# A helical minibinder for a nuclear transport factor 2 family protein

The target is a nuclear transport factor 2 family protein from a Solirubrobacterales bacterium, possibly a single domain of it. The site is a face of β-strands bordered by loops, and the binder is a 79-residue minibinder with three helices.

Target sequence: MTTASIENGLVGAWNAQVTFVEGAREGETESVLLTFLADGVVVHADRIPVFNGQLPRGIGEWAGESDRFSYWFNVVLNEPSGRPTHVVYVHGQGTLAADGTKFTASGGGEVYGSSGELLFANRANVEASRAPFMNRARESCGH

Starting binder: PPEEIFEEIYALHDDLFREYYRRAYGIDDDEAEPAFDEEDFEADEEDLERFFQDPEVRRILRIFQRHARLFLAAAAERR

Predicted complex (target, then binder):
């Protein structure tokens, strides 16, 4: 906890647009929700949860100093039957905008099969803005 | 072996999210799925903060992260 500003400024939920710029998914985009928590936890979710025995959710950690931060998390993917099939390792480094309303990041992801085989890797750029009206209203956090 | 570590990662991941959904949305382990709408699936950062501040949850998270690193290392050795 070397700077209070990055922890306060990054904490919360963010609508992130992921643009893949290298690798198997080059040119594709995704819309995801990233939630950064105090104590260095990051949670990743798709905008539409799938409840078929496994939810494609990511859990990991983040750390930051000043206006810069890094994050890394793993997502477990299932077939529709609920059988787990893949682990995705997602990682990135970002910069929080001075007004705290946006961040950008760059990084990548590696998709592994359940036997440890690397299926593909990609790099991505992230642009994010705070999620609107999510339960982070300042009045509710003022207590 | 990567396969065994993968199964541990999955079990830990599933435990964390099942418990989170149980606490945040009231979903019981013995219920298949409650009704969703768009407002219900967005994470509440306050609920997530409370969940991951629980020492037992943090312990499971650390074990999960360690297994994830072991899996990645084992995957690298296969290449």
């Amino acid at each position: 906890m070397t700077t209070a500003s990055i922890e306060n400024g990054l904490v919360g939920a963010w609508n992130a647009q992921v643009t893949f710029v290298e690798g198997a998914r080059e040119g594709e985009t995704e819309s995801v929700l990233l939630t950064f928590l105090a104590d260095g936890v990051v949670v990743h979710a798709d905008r539409i949860p799938v409840f078929n025995g496994q939810l494609p959710r990511g859990i990991g950690e983040w750390a930051g100093e000043s206006d810069r931060f890094s994050y890394w998390f793993n997502v477990v993917l299932n077939e529709p039957s609920g059988r787990p099939t893949h682990v995705v390792y997602v990682h990135g480094q970002g910069t929080l905008a001075a007004d705290g309303t946006k961040f950008t990041a760059s990084g990548g992801g590696e998709v592994y099969g359940s036997s440890g085989e690397l299926l593909f890797a990609n790099r991505a750029n992230v642009e994010a803005s705070r999620a609107p009206f999510m339960n982070r209203a300042r009045e509710s956090c003022g207590h | 072996p990567p396969e065994e570590i993968f199964e541990e990662i999955y079990a830990l991941h599933d435990d964390l999210f099942r418990e989170y959904y149980r606490r945040a949305y009231g979903i019981d382990d013995d219920e298949a799925e409650p009704a969703f709408d768009e407002e219900d699936f967005e994470a509440d950062e306050e609920d997530l903060e409370r969940f991951f501040q629980d020492p037992e949850v943090r312990r499971i998270l650390r074990i999960f992260q360690r297994h994830a690193r072991l899996f990645l290392a084992a995957a690298a050795e296969r290449r």

All structures and outcomes here are computed predictions, with no binding measured. Each round applies script-chosen substitutions to the best design so far, called the baseline.

## Helix 2 and the neighboring stretches

Round 1 changes E to L at position 33 and R to K at position 58, and predicted affinity holds about level. In the binder's loop, E33 only grazes target F51, and L33 has no lasting contact. On helix 3, K58 trades a hydrogen bond to the backbone of target D39 for a salt bridge with that residue, so either positive side chain seems to serve. The baseline is unchanged.

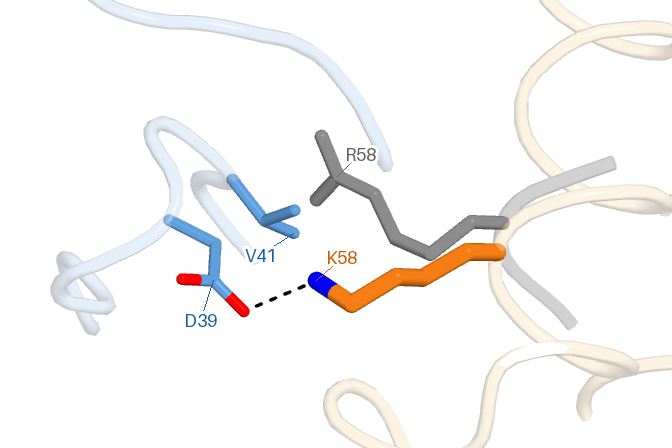
R to K at position 58 near target D39 and V41, with the old side chain gray, the new one orange and target residues blue, as in all close-ups. These views use one predicted model apiece and draw its polar contacts as dashes; the text goes by what most predictions agree on, which may be fewer bonds.

Round 2 tries F to M at position 52, and the design is predicted to bind far worse. F52, on helix 2, rests against target L37, V41, V43 and I59; with methionine, the binder cannot be placed reliably. This hydrophobic patch probably suits a broad, rigid ring better than a flexible chain. The substitution is dropped.

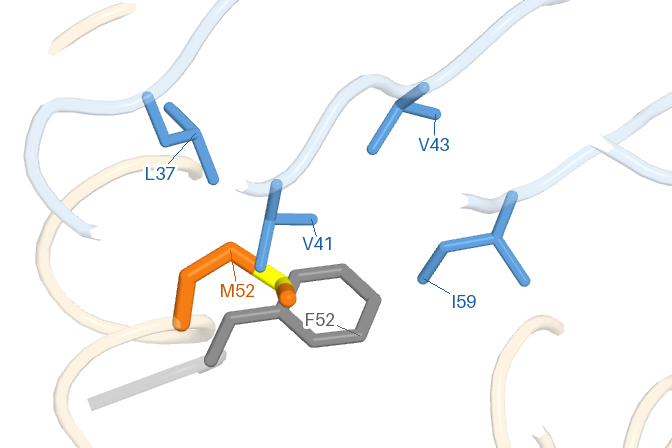
F to M at position 52, with target L37, V41, V43 and I59.

In round 3, E to Y at position 49 is computed to be unfavorable. The helix 2 glutamate lies against target L37, whereas tyrosine reaches G12, T35 and F133. The binder shifts, and despite gains elsewhere, its F17 loses target I59 and its L48 loses target T35. The new contacts apparently fail to repay that loss, and E49 stays.

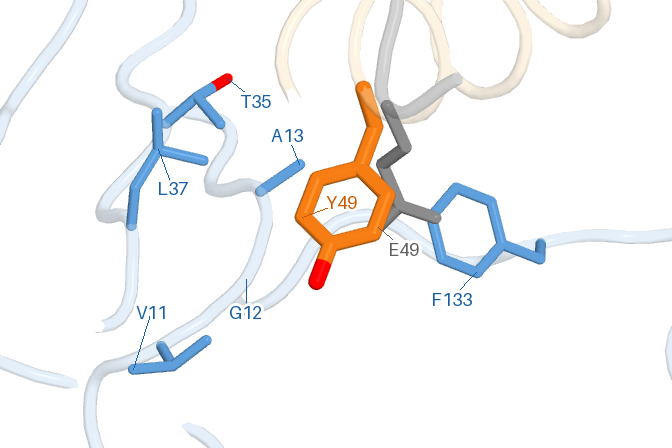
E to Y at position 49, overlaid on the new pose near target G12, T35, L37 and F133.

## Helix 3 and the target's strands

Round 4 combines D to Q at position 40 with Q to I at position 65, and predicted affinity rises. Loop position 40 has no lasting target contact either way. Q65 touches just target E61, but I65 also nestles against V41, I59, G60 and W72. The pose shifts, bringing binder A68 onto target W72. A branched hydrocarbon on this largely nonpolar surface is the likely benefit, although it is not tested alone. Both substitutions enter the baseline.

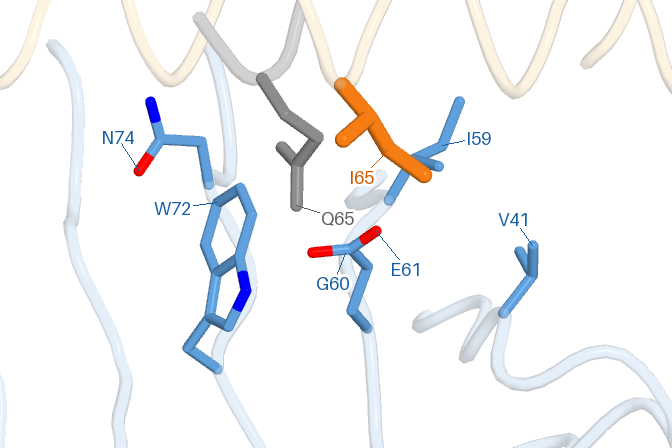
Q to I at position 65, with target V41, I59, G60, E61 and W72.

With E to D at position 3 and R to N at position 69, round 5 underperforms in silico. On helix 1, E3 makes a backbone hydrogen bond with target S114, which D3 merely brushes. R69 forms a salt bridge with target E61 and leans on W72; the shorter, neutral asparagine does neither. Binder I65 and A68 also lose target W72, suggesting that the arginine supports nearby packing. Neither substitution is kept.

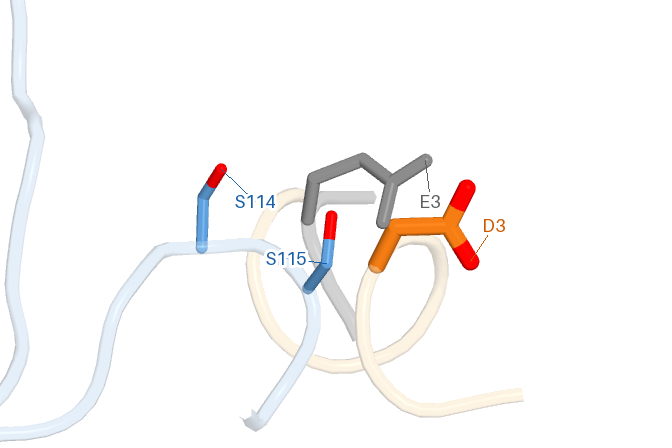
E to D at position 3, beside target S114 and S115.

Round 6 introduces F to L at position 64 and L to I at position 72, and predicted affinity falls. F64 spans target I59, N74 and V76, while leucine reaches only I59. Position 72 keeps target Y89 but exchanges W72 for Y112. Thinner coverage of the strands may explain the decline, and the baseline stands.

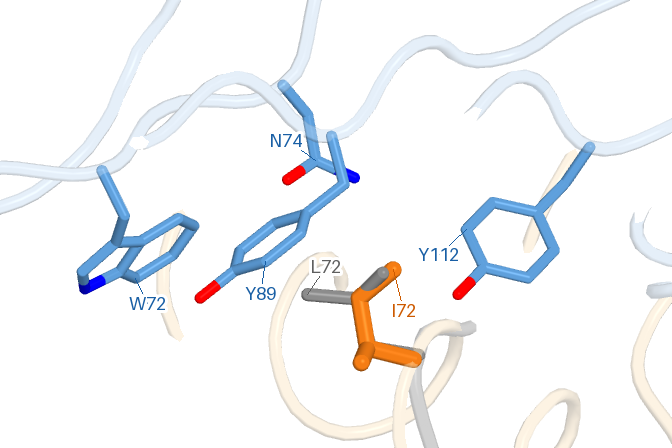
L to I at position 72, with target W72, N74, Y89 and Y112.

Round 7 pairs I to T at position 65 with F to W at position 71, and the result is computed to be strongly unfavorable. In the baseline, I65 covers its nonpolar patch and F71 sits against target V87, Y112 and G116. The variant has no dependable placement. Threonine's polarity, tryptophan's bulk or both could be responsible, and both are discarded.

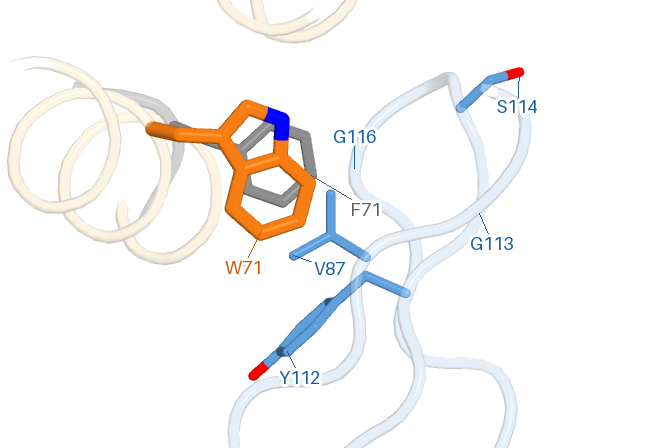
F to W at position 71, with target V87, Y112 and G116.

## Helix 1, the loop and helix 3

The round 8 design, with Y to L at position 25 and P to T at position 34, is predicted to bind worse. Y25 on helix 1 meets target R47, and P34 in the loop meets target P49. Neither replacement holds a contact, so these peripheral supports may matter; losing proline could also loosen the loop. The baseline is retained.

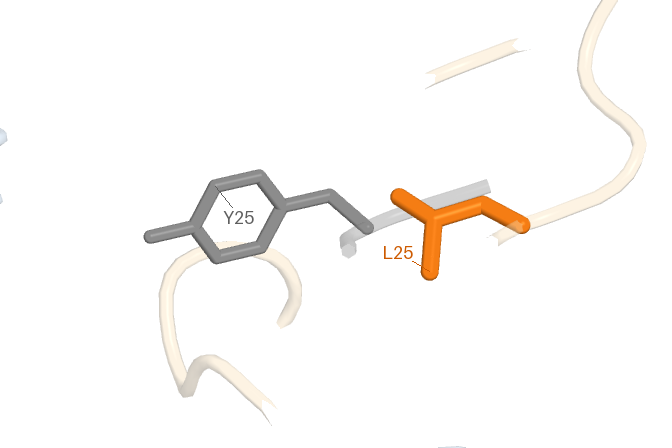
Y to L at position 25, overlaid on the new pose, with no target residue near enough to draw.

Round 9 makes R to Y at position 58 and I to D at position 65, and predicted affinity falls sharply. Y58 gives up the salt bridge with target D39 and contacts I59. D65 hydrogen-bonds to target N74 but retains only I59 from isoleucine's patch. As the binder shifts, its F17 comes off target V43 and I59. A carboxylate on this nonpolar surface is plausibly costly, as is the lost charge pair. Neither is carried forward.

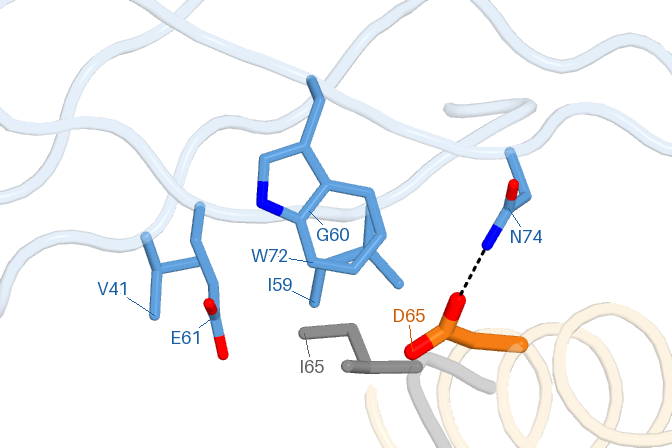
I to D at position 65, with target V41, I59, E61, W72 and N74.

In round 10, E to Q at position 3 with F to V at position 71 underperforms badly in silico. Q3 loses the backbone hydrogen bond to target S114. In a shifted pose, V71 touches target Y89 instead of V87, Y112 and G116. Valine is hydrophobic but probably too small to replace the ring, and the pair is rejected.

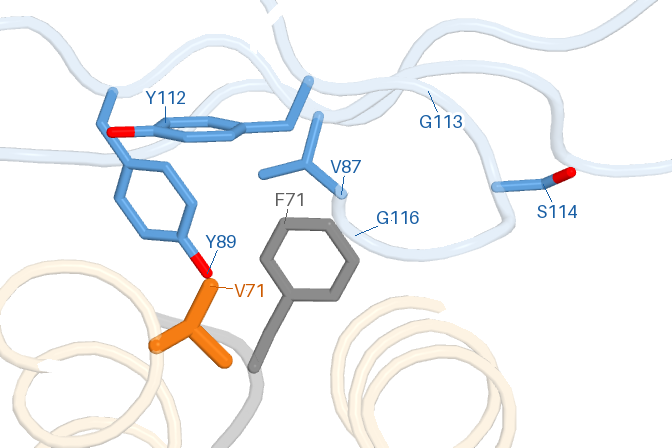
F to V at position 71, with target V87, Y89, Y112 and G116.

Round 11 brings D to S at position 29 and F to R at position 71, and the design is predicted to bind much worse. Loop position 29 stays clear of the target. R71 only skims target N74 and V87, and binder A75 loses target G116. This points to the missing phenyl ring as the likelier cause. The baseline remains.

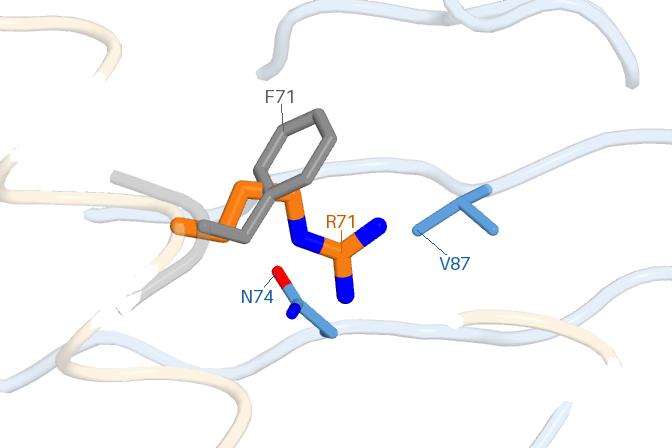
F to R at position 71, overlaid on the new pose near target N74 and V87.

For round 12, R to V at position 62 and F to E at position 71 are computed to be highly unfavorable. R62 on helix 3 forms salt bridges with target D39 and E61, which valine cannot make, while glutamate puts a charge where F71 packs. No trustworthy pose emerges, so the cost cannot be apportioned. Both are dropped.

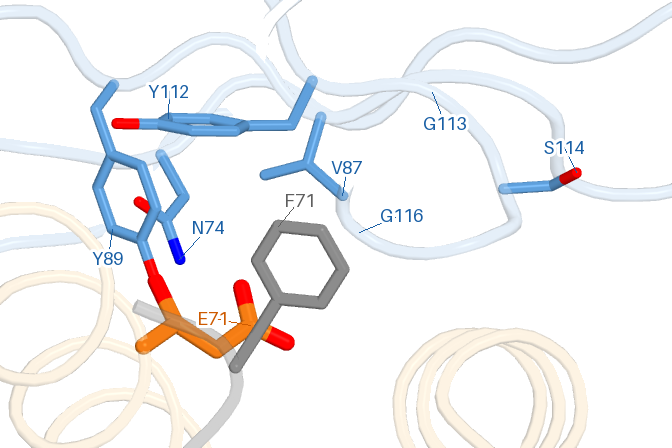
F to E at position 71, with target V87, Y89, Y112 and G116.

## The hydrophobic faces of helices 1 and 2

Round 13 applies F to N at position 6 and L to E at position 48, and predicted affinity falls. F6 lies on target V76, P84 and V87, whereas N6 finds no steady partner. Position 48 swaps packing against target F133 for a hydrogen bond to T35. That bond seemingly cannot offset the lost hydrophobic contact, so the baseline stays.

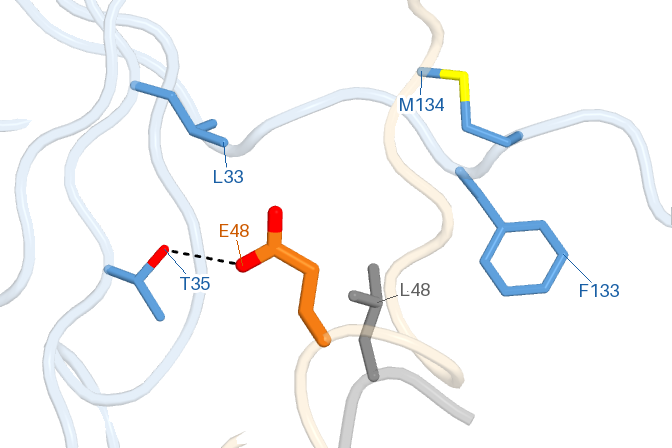
L to E at position 48, with target L33, T35, F133 and M134.

In round 14, F to L at position 17 is predicted to bind far worse. F17 on helix 1 covers target V43, R57, G58 and I59, but L17 keeps no stable contact and the binder moves. Since this substitution comes alone, it suggests that hydrophobicity is insufficient here without the ring's size and shape. F17 is retained.

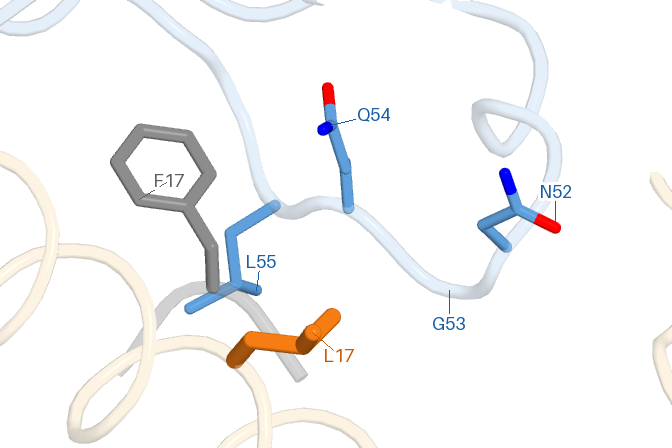
F to L at position 17, overlaid on the new pose near target N52, G53, Q54 and L55.

Round 15, with E to N at position 38 and F to E at position 52, underperforms in silico. The loop residue's contact with target R47 fades. E52 leaves target L37 and V43 and just brushes A38, consistent with this patch preferring phenylalanine. The contacts do not explain why the drop is milder than methionine's on the earlier baseline. Neither substitution is adopted.

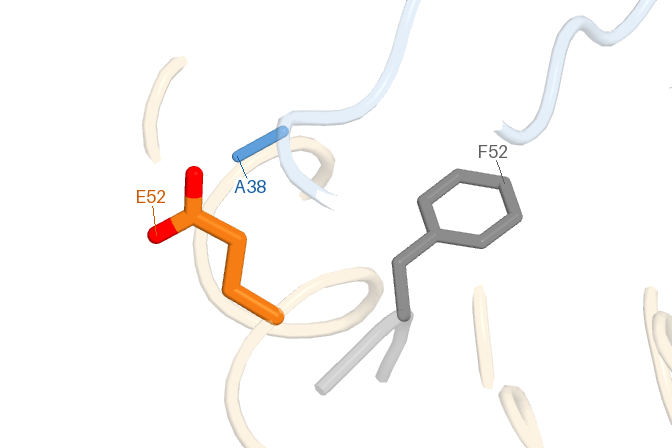
F to E at position 52, overlaid on the new pose near target A38.

## The loop before helix 2 and the interface margins

Round 16 changes A to L at position 43, and the design outperforms the baseline in silico. The loop alanine touches target F133; in a shifted pose, leucine reaches V43, A45 and R57 instead. The larger nonpolar side chain probably tucks the loop against the strands, outweighing binder F52's loss of target V43 and L61's loss of target V41. This design becomes the baseline.

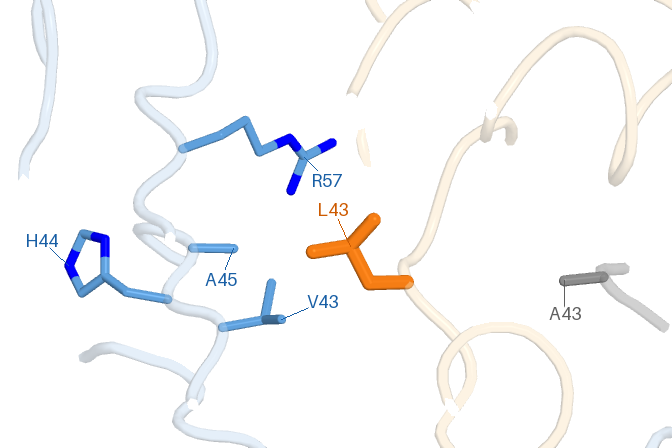
A to L at position 43, overlaid on the new pose near target V43, H44, A45 and R57.

Round 17 joins Y to A at position 10 with L to R at position 72, and predicted affinity rises. On helix 1, position 10 keeps target P84 but loses V76. On helix 3, position 72 keeps target Y89 but loses Y112. These reduced contacts do not explain the gain, and neither substitution can be credited alone. Both pass into the baseline.

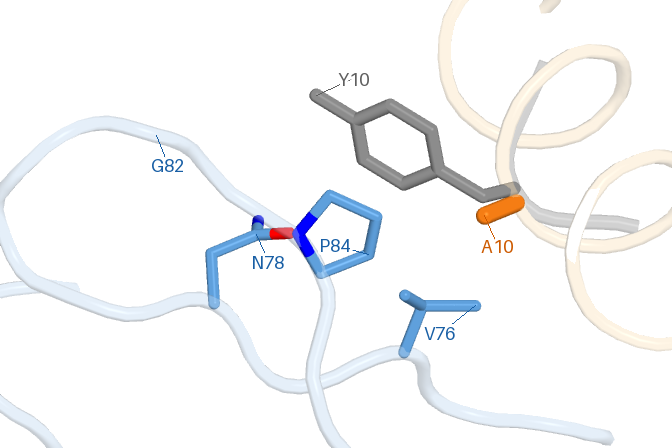
Y to A at position 10, with target V76, N78, G82 and P84.

Round 18 tries E to R at position 38 and E to L at position 39, leaving predicted affinity essentially unchanged. R38 loses the glutamate's contact with target L55, and L39 lightly touches target P49 where E39 had no partner. These loop positions appear tolerant, and the baseline is kept.

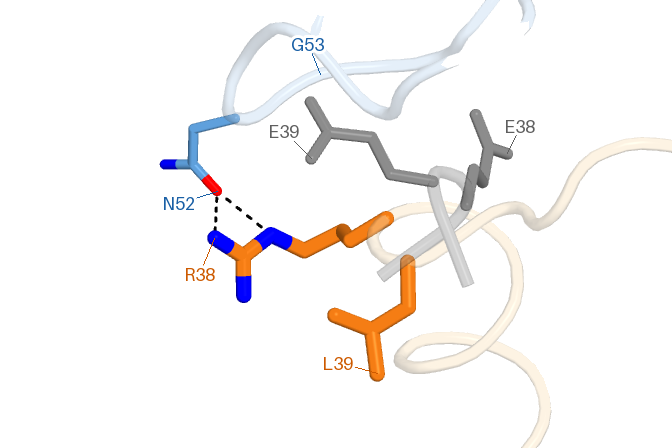
E to R at position 38 and E to L at position 39, overlaid on the new pose near target N52 and G53.

## What the predictions favor

The best design comes from round 17. It carries A10, Q40, L43, I65 and R72, has a confidently modelled interface, and is predicted to bind far better than the start.

Final binder: PPEEIFEEIAALHDDLFREYYRRAYGIDDDEAEPAFDEEQFELDEEDLERFFQDPEVRRILRIFIRHARLFRAAAAERR

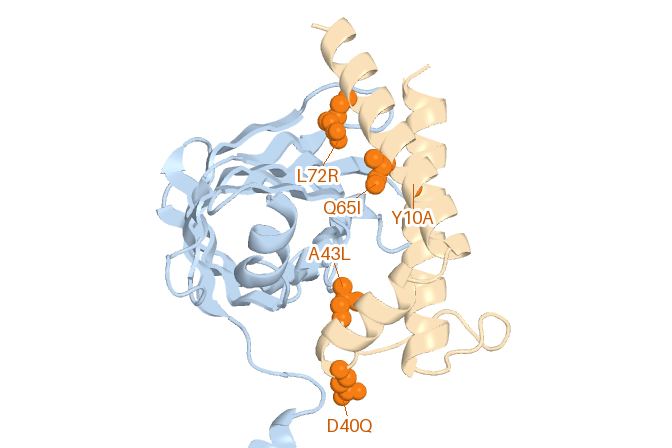
The final complex, with the target pale blue, the binder pale orange and side chains that differ from the start as orange spheres.

The predictions favor hydrophobic coverage of the target's strands. The clearest cases are phenylalanine at binder position 17, over target V43 and R57 to I59, and at 52, over L37, V41 and I59. Paired substitutions also support phenylalanine at 71, against target V87, Y112 and G116, and more tentatively at 6 and 64. Leucine is favored at binder position 43, near target R57, and isoleucine probably at 65, near target E61 and W72.

Around this core, the models support positive side chains at binder positions 58, 62 and 69, facing target D39 and E61. They argue against replacing the rings at 17, 52 and 71, putting polar groups at 65, or placing tyrosine at 49, where new contacts come at the expense of existing packing.